Interviewer: A loop lysine of the target, UniProt F1RD40, meets two acidic side chains and two tryptophans of our starting antibody Fv. How should we judge mutations around this site?

Target sequence: FNISVQSGYEAISQELCVVTCLKDLTSVVDIKTSSRPAMIGSLTDGSTETFWESGDEDKNKTKSITISCVKGINASYVSVHVDNSRDIGNKVTSMIFLCGKAVEDLCRIKQIDLDSRHMGWVTSELPGGDHHVIKIELKGPENTLRVRQVKVLGWKEGESIKIAGQISASVAQQKNCEA

Starting Fv: VH: QVQLVQSGAEVKKPGASVKVSCKASGYTFTSYDIHWVRQATGQGLEWMGWMNPYSGDTYYAQKFQGRVTMTRNTSISTAYMELSSLRSEDTAVYYCAREGMYYPYFDYWGQGTTVTVSS VL: QSVLTQPPSVSAAPGQKVTISCSGSSSNIGDKYVHWYQQLPGTAPKLLIYQNYKRPSGIPDRFSGSKSGTSATLGITGLQTGDEADYYCGTWDHSLSAGVVFGGGTKLTVL

Backbone model:
């Protein structure tokens, strides 16, 4: 699943379409940013030509994107698109992925470091279990940084398409986020 | 419970300085930025700047650059604001306010300290 | 002059609804979250609404907030005499001196 960040996302998406269990849930999750909330629409509009850029209200706090799922929404993967080749003064060189039941109870899943010319998707598999919050902490060398897209892949409980019995059992095998 | 308790009222002459204290309790003092906001009688709120109690970093509103100093003593969980070269238009109630954990809004305020500048 | 513009006063009878507007610009409300503070007579301000619409614990749901474009609105329903106060909007402003700005305040009178 983890050959390369960009290659991994594209391969995961194609495999998930074939299995027909996982869907793009981005439009049904709540997405918040640490700053400049007016730009959140750029993360979910399906375009890598638009961006969210962090704002100066972050001050010296960690820049982040937080995704919240209501009950019945089960996220399996989260992907983040950055373009350090275009965003020269707004690069993202590190991402830390966290998940948990609530914002105050997050555990670290993974850290991914990016080179200064990275262009493409960065994907994290989420541990199975009953987590409702995903947080992505972002670092870069400049005062501001840019993210161009976020995608959440997973499934909805109760959204059965008559093969759901098998699909539901498969999703129940997802790992819990370990503390 | 979170509480910010400020020092008592001050009467000063023009040209003097005043230092207001703000003692925090009920939370981890170094985890939340402290802002200072003033309010002249019958007037609105005027932001003065912020201070990060962990690092000691500060940022002052342009109007107060060169006259304000914001500091802290982490061992007693206390923030300070000192305003120098006082003028009559500095007569106001001065508030400390705690910034929210995830975004810069003010979730707790001190009771206010009245500073009167009169000749 | 306040960076954020609020009406200086509003009034309504007990049990009625009132709205308080806050008008800003693309460097503040258009780009950032808006917060509302209640200042009862003789007291410090208190957080009433944060991040456009969220209520802290202890604030009843008859207080609501919303934002559209470069303007924000505080709504108060079921007015009570204890709601007589000054109300301030506040936000982060990105312009020349990045920092917090407030509206001029709105005095609510319950008649």

Designer: As predictions: every structure and every effect on binding is computed, not measured. That lysine is target Lys59, held by VH Asp33, Glu99 and Trp50 and by VL Trp92. Numbering runs sequentially along each chain.

Interviewer: Is VH Pro104→Lys a gain or a loss for binding?

Designer: A large predicted loss, so the parent sequence stays. This CDR-H3 proline rests against target Glu57. With lysine, the complex cannot be modelled reliably, so contacts cannot explain the drop.

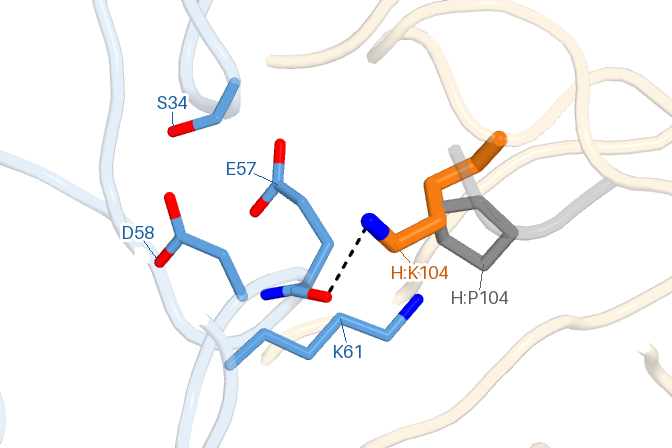
VH Pro104→Lys, with the old side chain gray, the new one orange, and target Ser34, Glu57, Asp58 and Lys61 blue. Each close-up shows one of several predicted models, with close polar atoms joined by dashes; some don't hold up in repeat predictions, and the text doesn't count them.

Interviewer: Describe the consequence of VL His94→Leu.

Designer: Decline, predicted to be steep. The CDR-L3 histidine only grazes target Asp56, and the leucine design has no dependable binding geometry. A hydrophobic group may be a poor neighbor for that carboxylate.

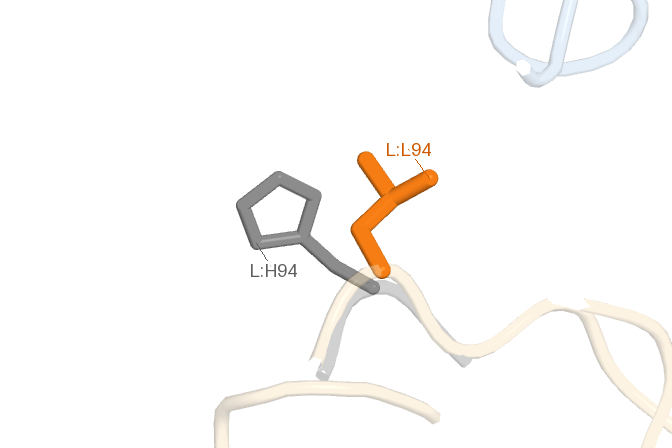
VL His94→Leu, with the old binder laid onto the new pose.

Interviewer: Sort VL His94→Ser: stronger binder, weaker binder, or no change?

Designer: Stronger, as modelled, and it becomes the parent sequence. Serine hydrogen-bonds to target Asp56, suggesting that a small hydroxyl fits here. The design improves even though VH Tyr103 loses contact with target Glu57 and VL Lys32 loses its salt bridge to target Asp56.

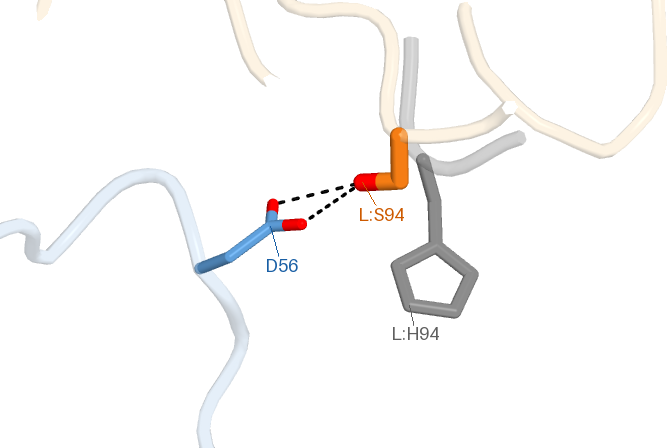
VL His94→Ser beside target Asp56.

Interviewer: Would you call VL Gln51→Asn a gain or a loss?

Designer: A wash in the prediction, so it is not kept. The CDR-L2 glutamine brushes target Lys32, while the shorter amide makes no lasting contact. VH Tyr103 recovers target Glu57 but leaves target Ser34.

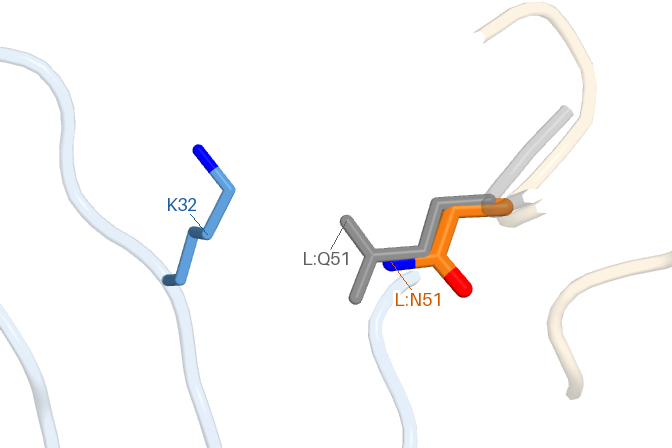
VL Gln51→Asn near target Lys32.

Interviewer: A verdict on VL Gln51→Asp?

Designer: Improvement, by prediction, and it joins the parent sequence. Aspartate still only skims target Lys32, and VH Tyr103 regains its packing and hydrogen bond with target Glu57. The similarly sized asparagine restores those too without benefit, so attraction between the new negative charge and the lysine is the likelier cause.

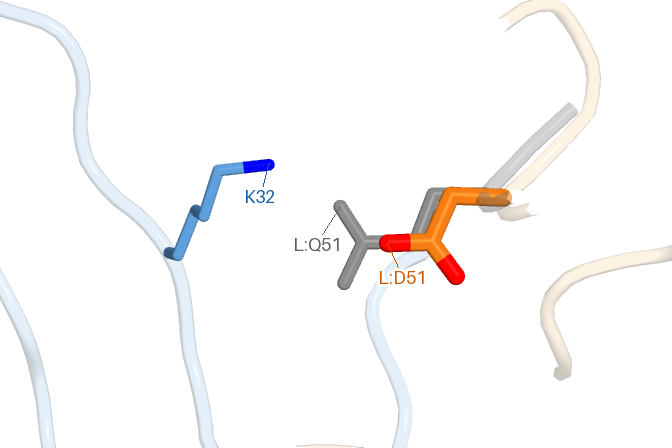
VL Gln51→Asp near target Lys32.

Interviewer: Stronger, weaker or unchanged with VH Tyr102→Trp?

Designer: Essentially unchanged in the model, so tyrosine stays. The CDR-H3 tyrosine lies against target Val103; tryptophan also reaches target Lys32 and Thr66. Elsewhere, VL Lys54 gains a salt bridge to target Asp30, and VL Ala98 leaves target Asp56. Broader contact brings no evident advantage.

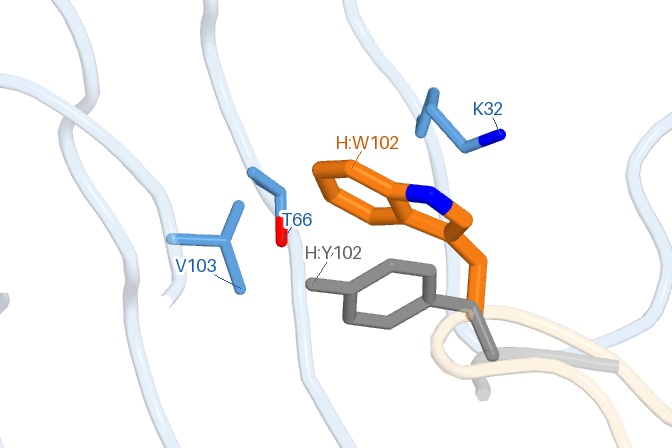
VH Tyr102→Trp with target Lys32, Thr66 and Val103.

Interviewer: Does VH Tyr102→Asp gain or lose?

Designer: It is a predicted gain, and is carried forward. Aspartate gives up target Val103, sits against target Lys32 and forms a salt bridge with target Lys135. Between two lysines, complementary charge seems worth more than an aromatic ring, even with some packing lost elsewhere.

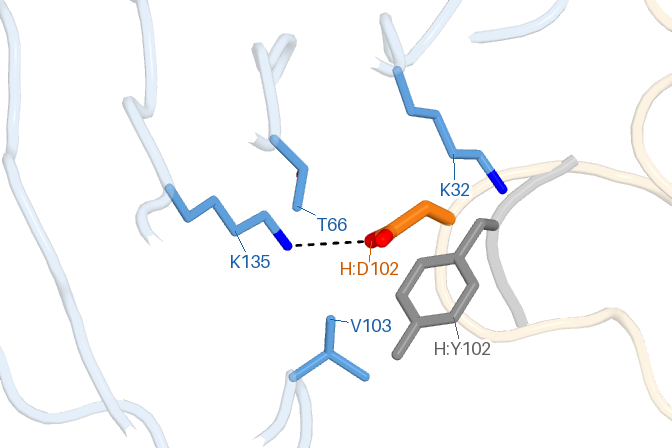
VH Tyr102→Asp with target Lys32, Thr66, Val103 and Lys135.

Interviewer: Sum up VH Pro104→Arg.

Designer: Decline, as computed, so proline remains. Arginine keeps the packing on target Glu57 and hydrogen-bonds to its backbone, but brings positive charge beside target Lys61. VH Asp33, Trp50 and Glu99 all lose hold of target Lys59, which plausibly outweighs the new bond.

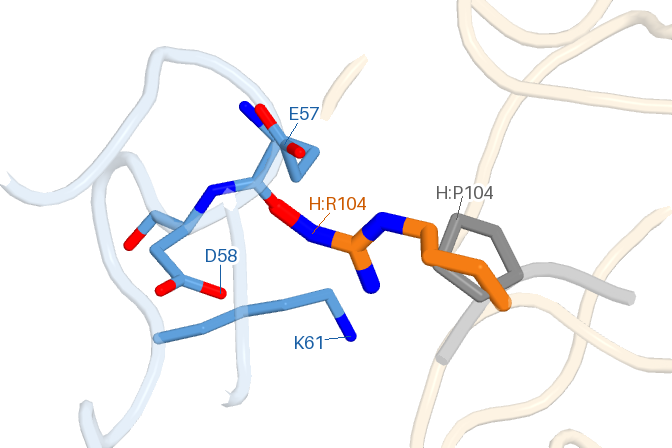
VH Pro104→Arg with target Glu57, Asp58 and Lys61.

Interviewer: Where does VL Tyr53→Asn fall: stronger, weaker or no change?

Designer: No real change is predicted, and the parent sequence stands. The CDR-L2 tyrosine hydrogen-bonds to target Asp30, whereas asparagine finds no stable partner. That bond appears dispensable.

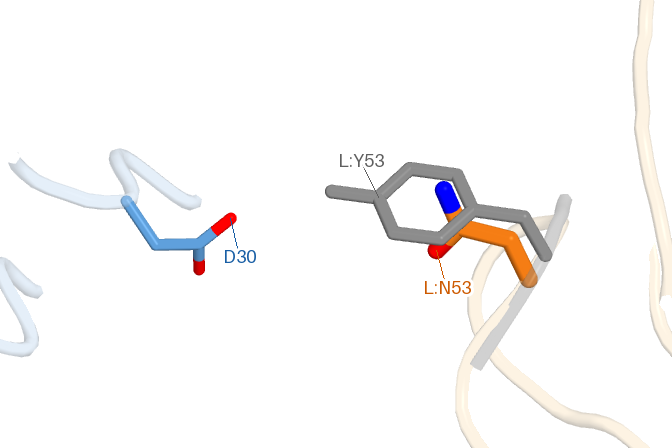
VL Tyr53→Asn near target Asp30.

Interviewer: Gain or loss for VH Met101→Leu?

Designer: Seemingly neither, in the model, so it is set aside. This CDR-H3 methionine touches target Val103 and Glu104. Leucine keeps only the valine, which suggests that the glutamate contact adds little.

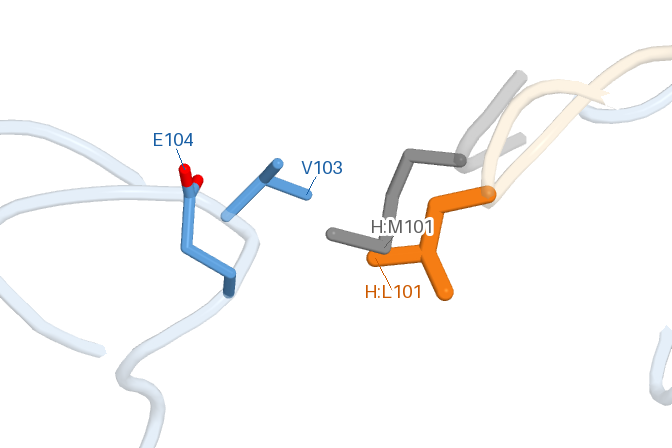
VH Met101→Leu with target Val103 and Glu104.

Interviewer: And your word for VH Met101→Phe?

Designer: Improvement, computationally, and it enters the parent sequence. The ring lies against target Lys32, Thr66, Val103, Leu106 and Lys135, and a backbone hydrogen bond forms to target Lys32. VH Asp102 adds a hydrogen bond to target Ser64, though VH Glu99 loses its salt bridge to target Lys61. A broad, flat ring probably covers this patch, including the lysines' hydrocarbon stems, better than methionine or leucine.

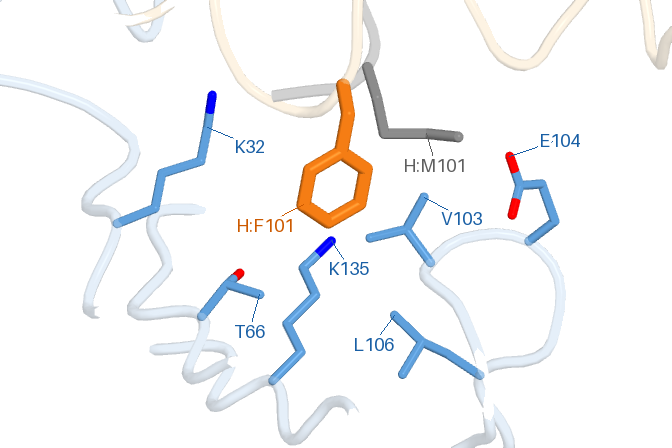
VH Met101→Phe with target Lys32, Thr66, Val103, Glu104, Leu106 and Lys135.

Interviewer: Is the VL Asp31→Thr design stronger, weaker or the same?

Designer: Slightly weaker by prediction, so aspartate stays. This CDR-L1 position trades a salt bridge with target Arg36 for packing against target Ala38. New contacts from VH Trp50, Asn52 and Asp57 to target Asn60 may cushion the loss.

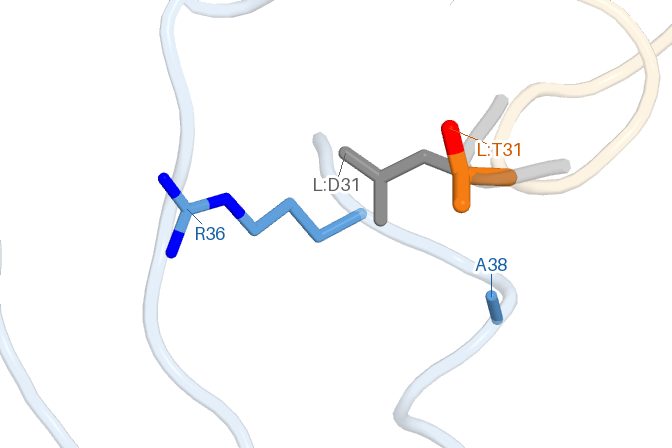
VL Asp31→Thr with target Arg36 and Ala38.

Interviewer: Do you see VL Trp92→His as a gain or a loss?

Designer: A predicted loss, so it is dropped. The CDR-L3 tryptophan spans target Asp56, Glu57 and Lys59. Histidine preserves the hydrogen bond to the aspartate but packs only against the glutamate, and VH Pro104 loses its contact there. The larger ring's surface apparently matters beyond its hydrogen bond.

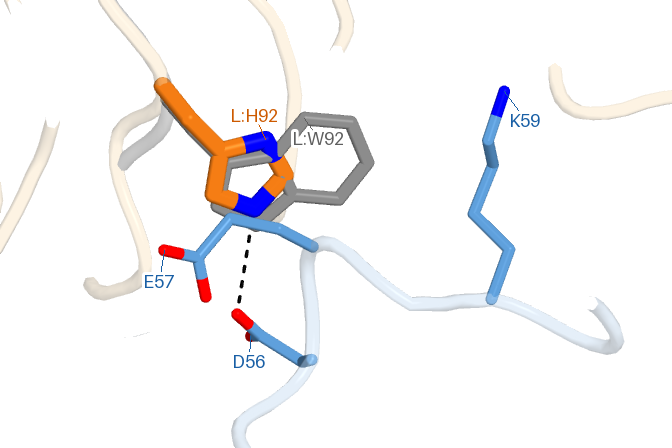
VL Trp92→His with target Asp56, Glu57 and Lys59.

Interviewer: What follows from VH Tyr103→His?

Designer: Decline, and a large one in the model, so tyrosine is retained. This CDR-H3 tyrosine lies against target Ser34 and Glu57 and hydrogen-bonds to the latter. Histidine keeps the serine but abandons the glutamate for target Lys32 and the backbone of target Thr33. VH Phe101 also loses its contacts with that lysine, so the damage may spread along the loop.

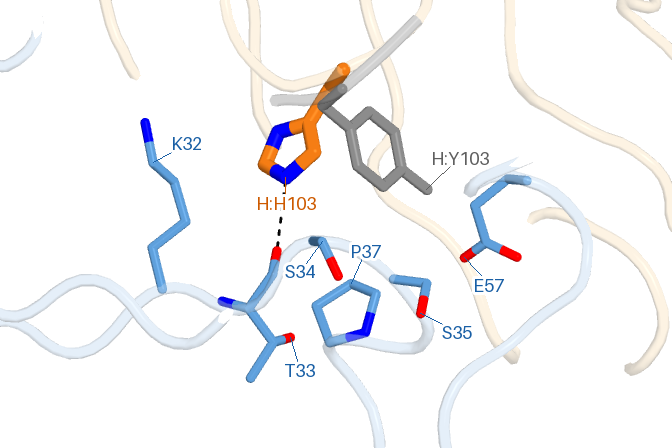
VH Tyr103→His with target Lys32, Thr33, Ser34 and Glu57 among the residues drawn.

Interviewer: Which design comes out best overall?

Designer: The one combining VH Met101→Phe/Tyr102→Asp with VL Gln51→Asp/His94→Ser. Its predicted binding is far better than the starting design's, and its interface is modelled with confidence.

Its sequence: VH: QVQLVQSGAEVKKPGASVKVSCKASGYTFTSYDIHWVRQATGQGLEWMGWMNPYSGDTYYAQKFQGRVTMTRNTSISTAYMELSSLRSEDTAVYYCAREGFDYPYFDYWGQGTTVTVSS VL: QSVLTQPPSVSAAPGQKVTISCSGSSSNIGDKYVHWYQQLPGTAPKLLIYDNYKRPSGIPDRFSGSKSGTSATLGITGLQTGDEADYYCGTWDSSLSAGVVFGGGTKLTVL

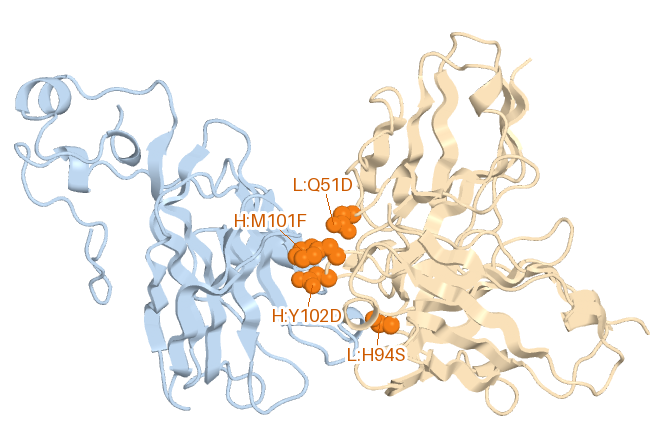
The whole final complex, with the target pale blue, the binder pale orange and the side chains that differ from the start as orange spheres.

Interviewer: So what does this target want from a binder?

Designer: The predictions favor aromatic packing surrounded by matched charges. In CDR-H3, that means phenylalanine at VH 101 over target Val103 and Leu106, with tyrosine at VH 103 and proline at VH 104 against target Glu57. Around target Asp56, they favor tryptophan at VL 92 and a small hydrogen-bonding serine at VL 94.

Acidic side chains suit the target's basic ones. In the best design, VH Asp102 pairs with target Lys135, VL Asp51 with target Lys32, VL Asp31 with target Arg36, and VH Asp33 and Glu99 with target Lys59.

The predictions disfavor long positive side chains at VH 104, leucine at VL 94, and histidine in place of VH Tyr103 or VL Trp92.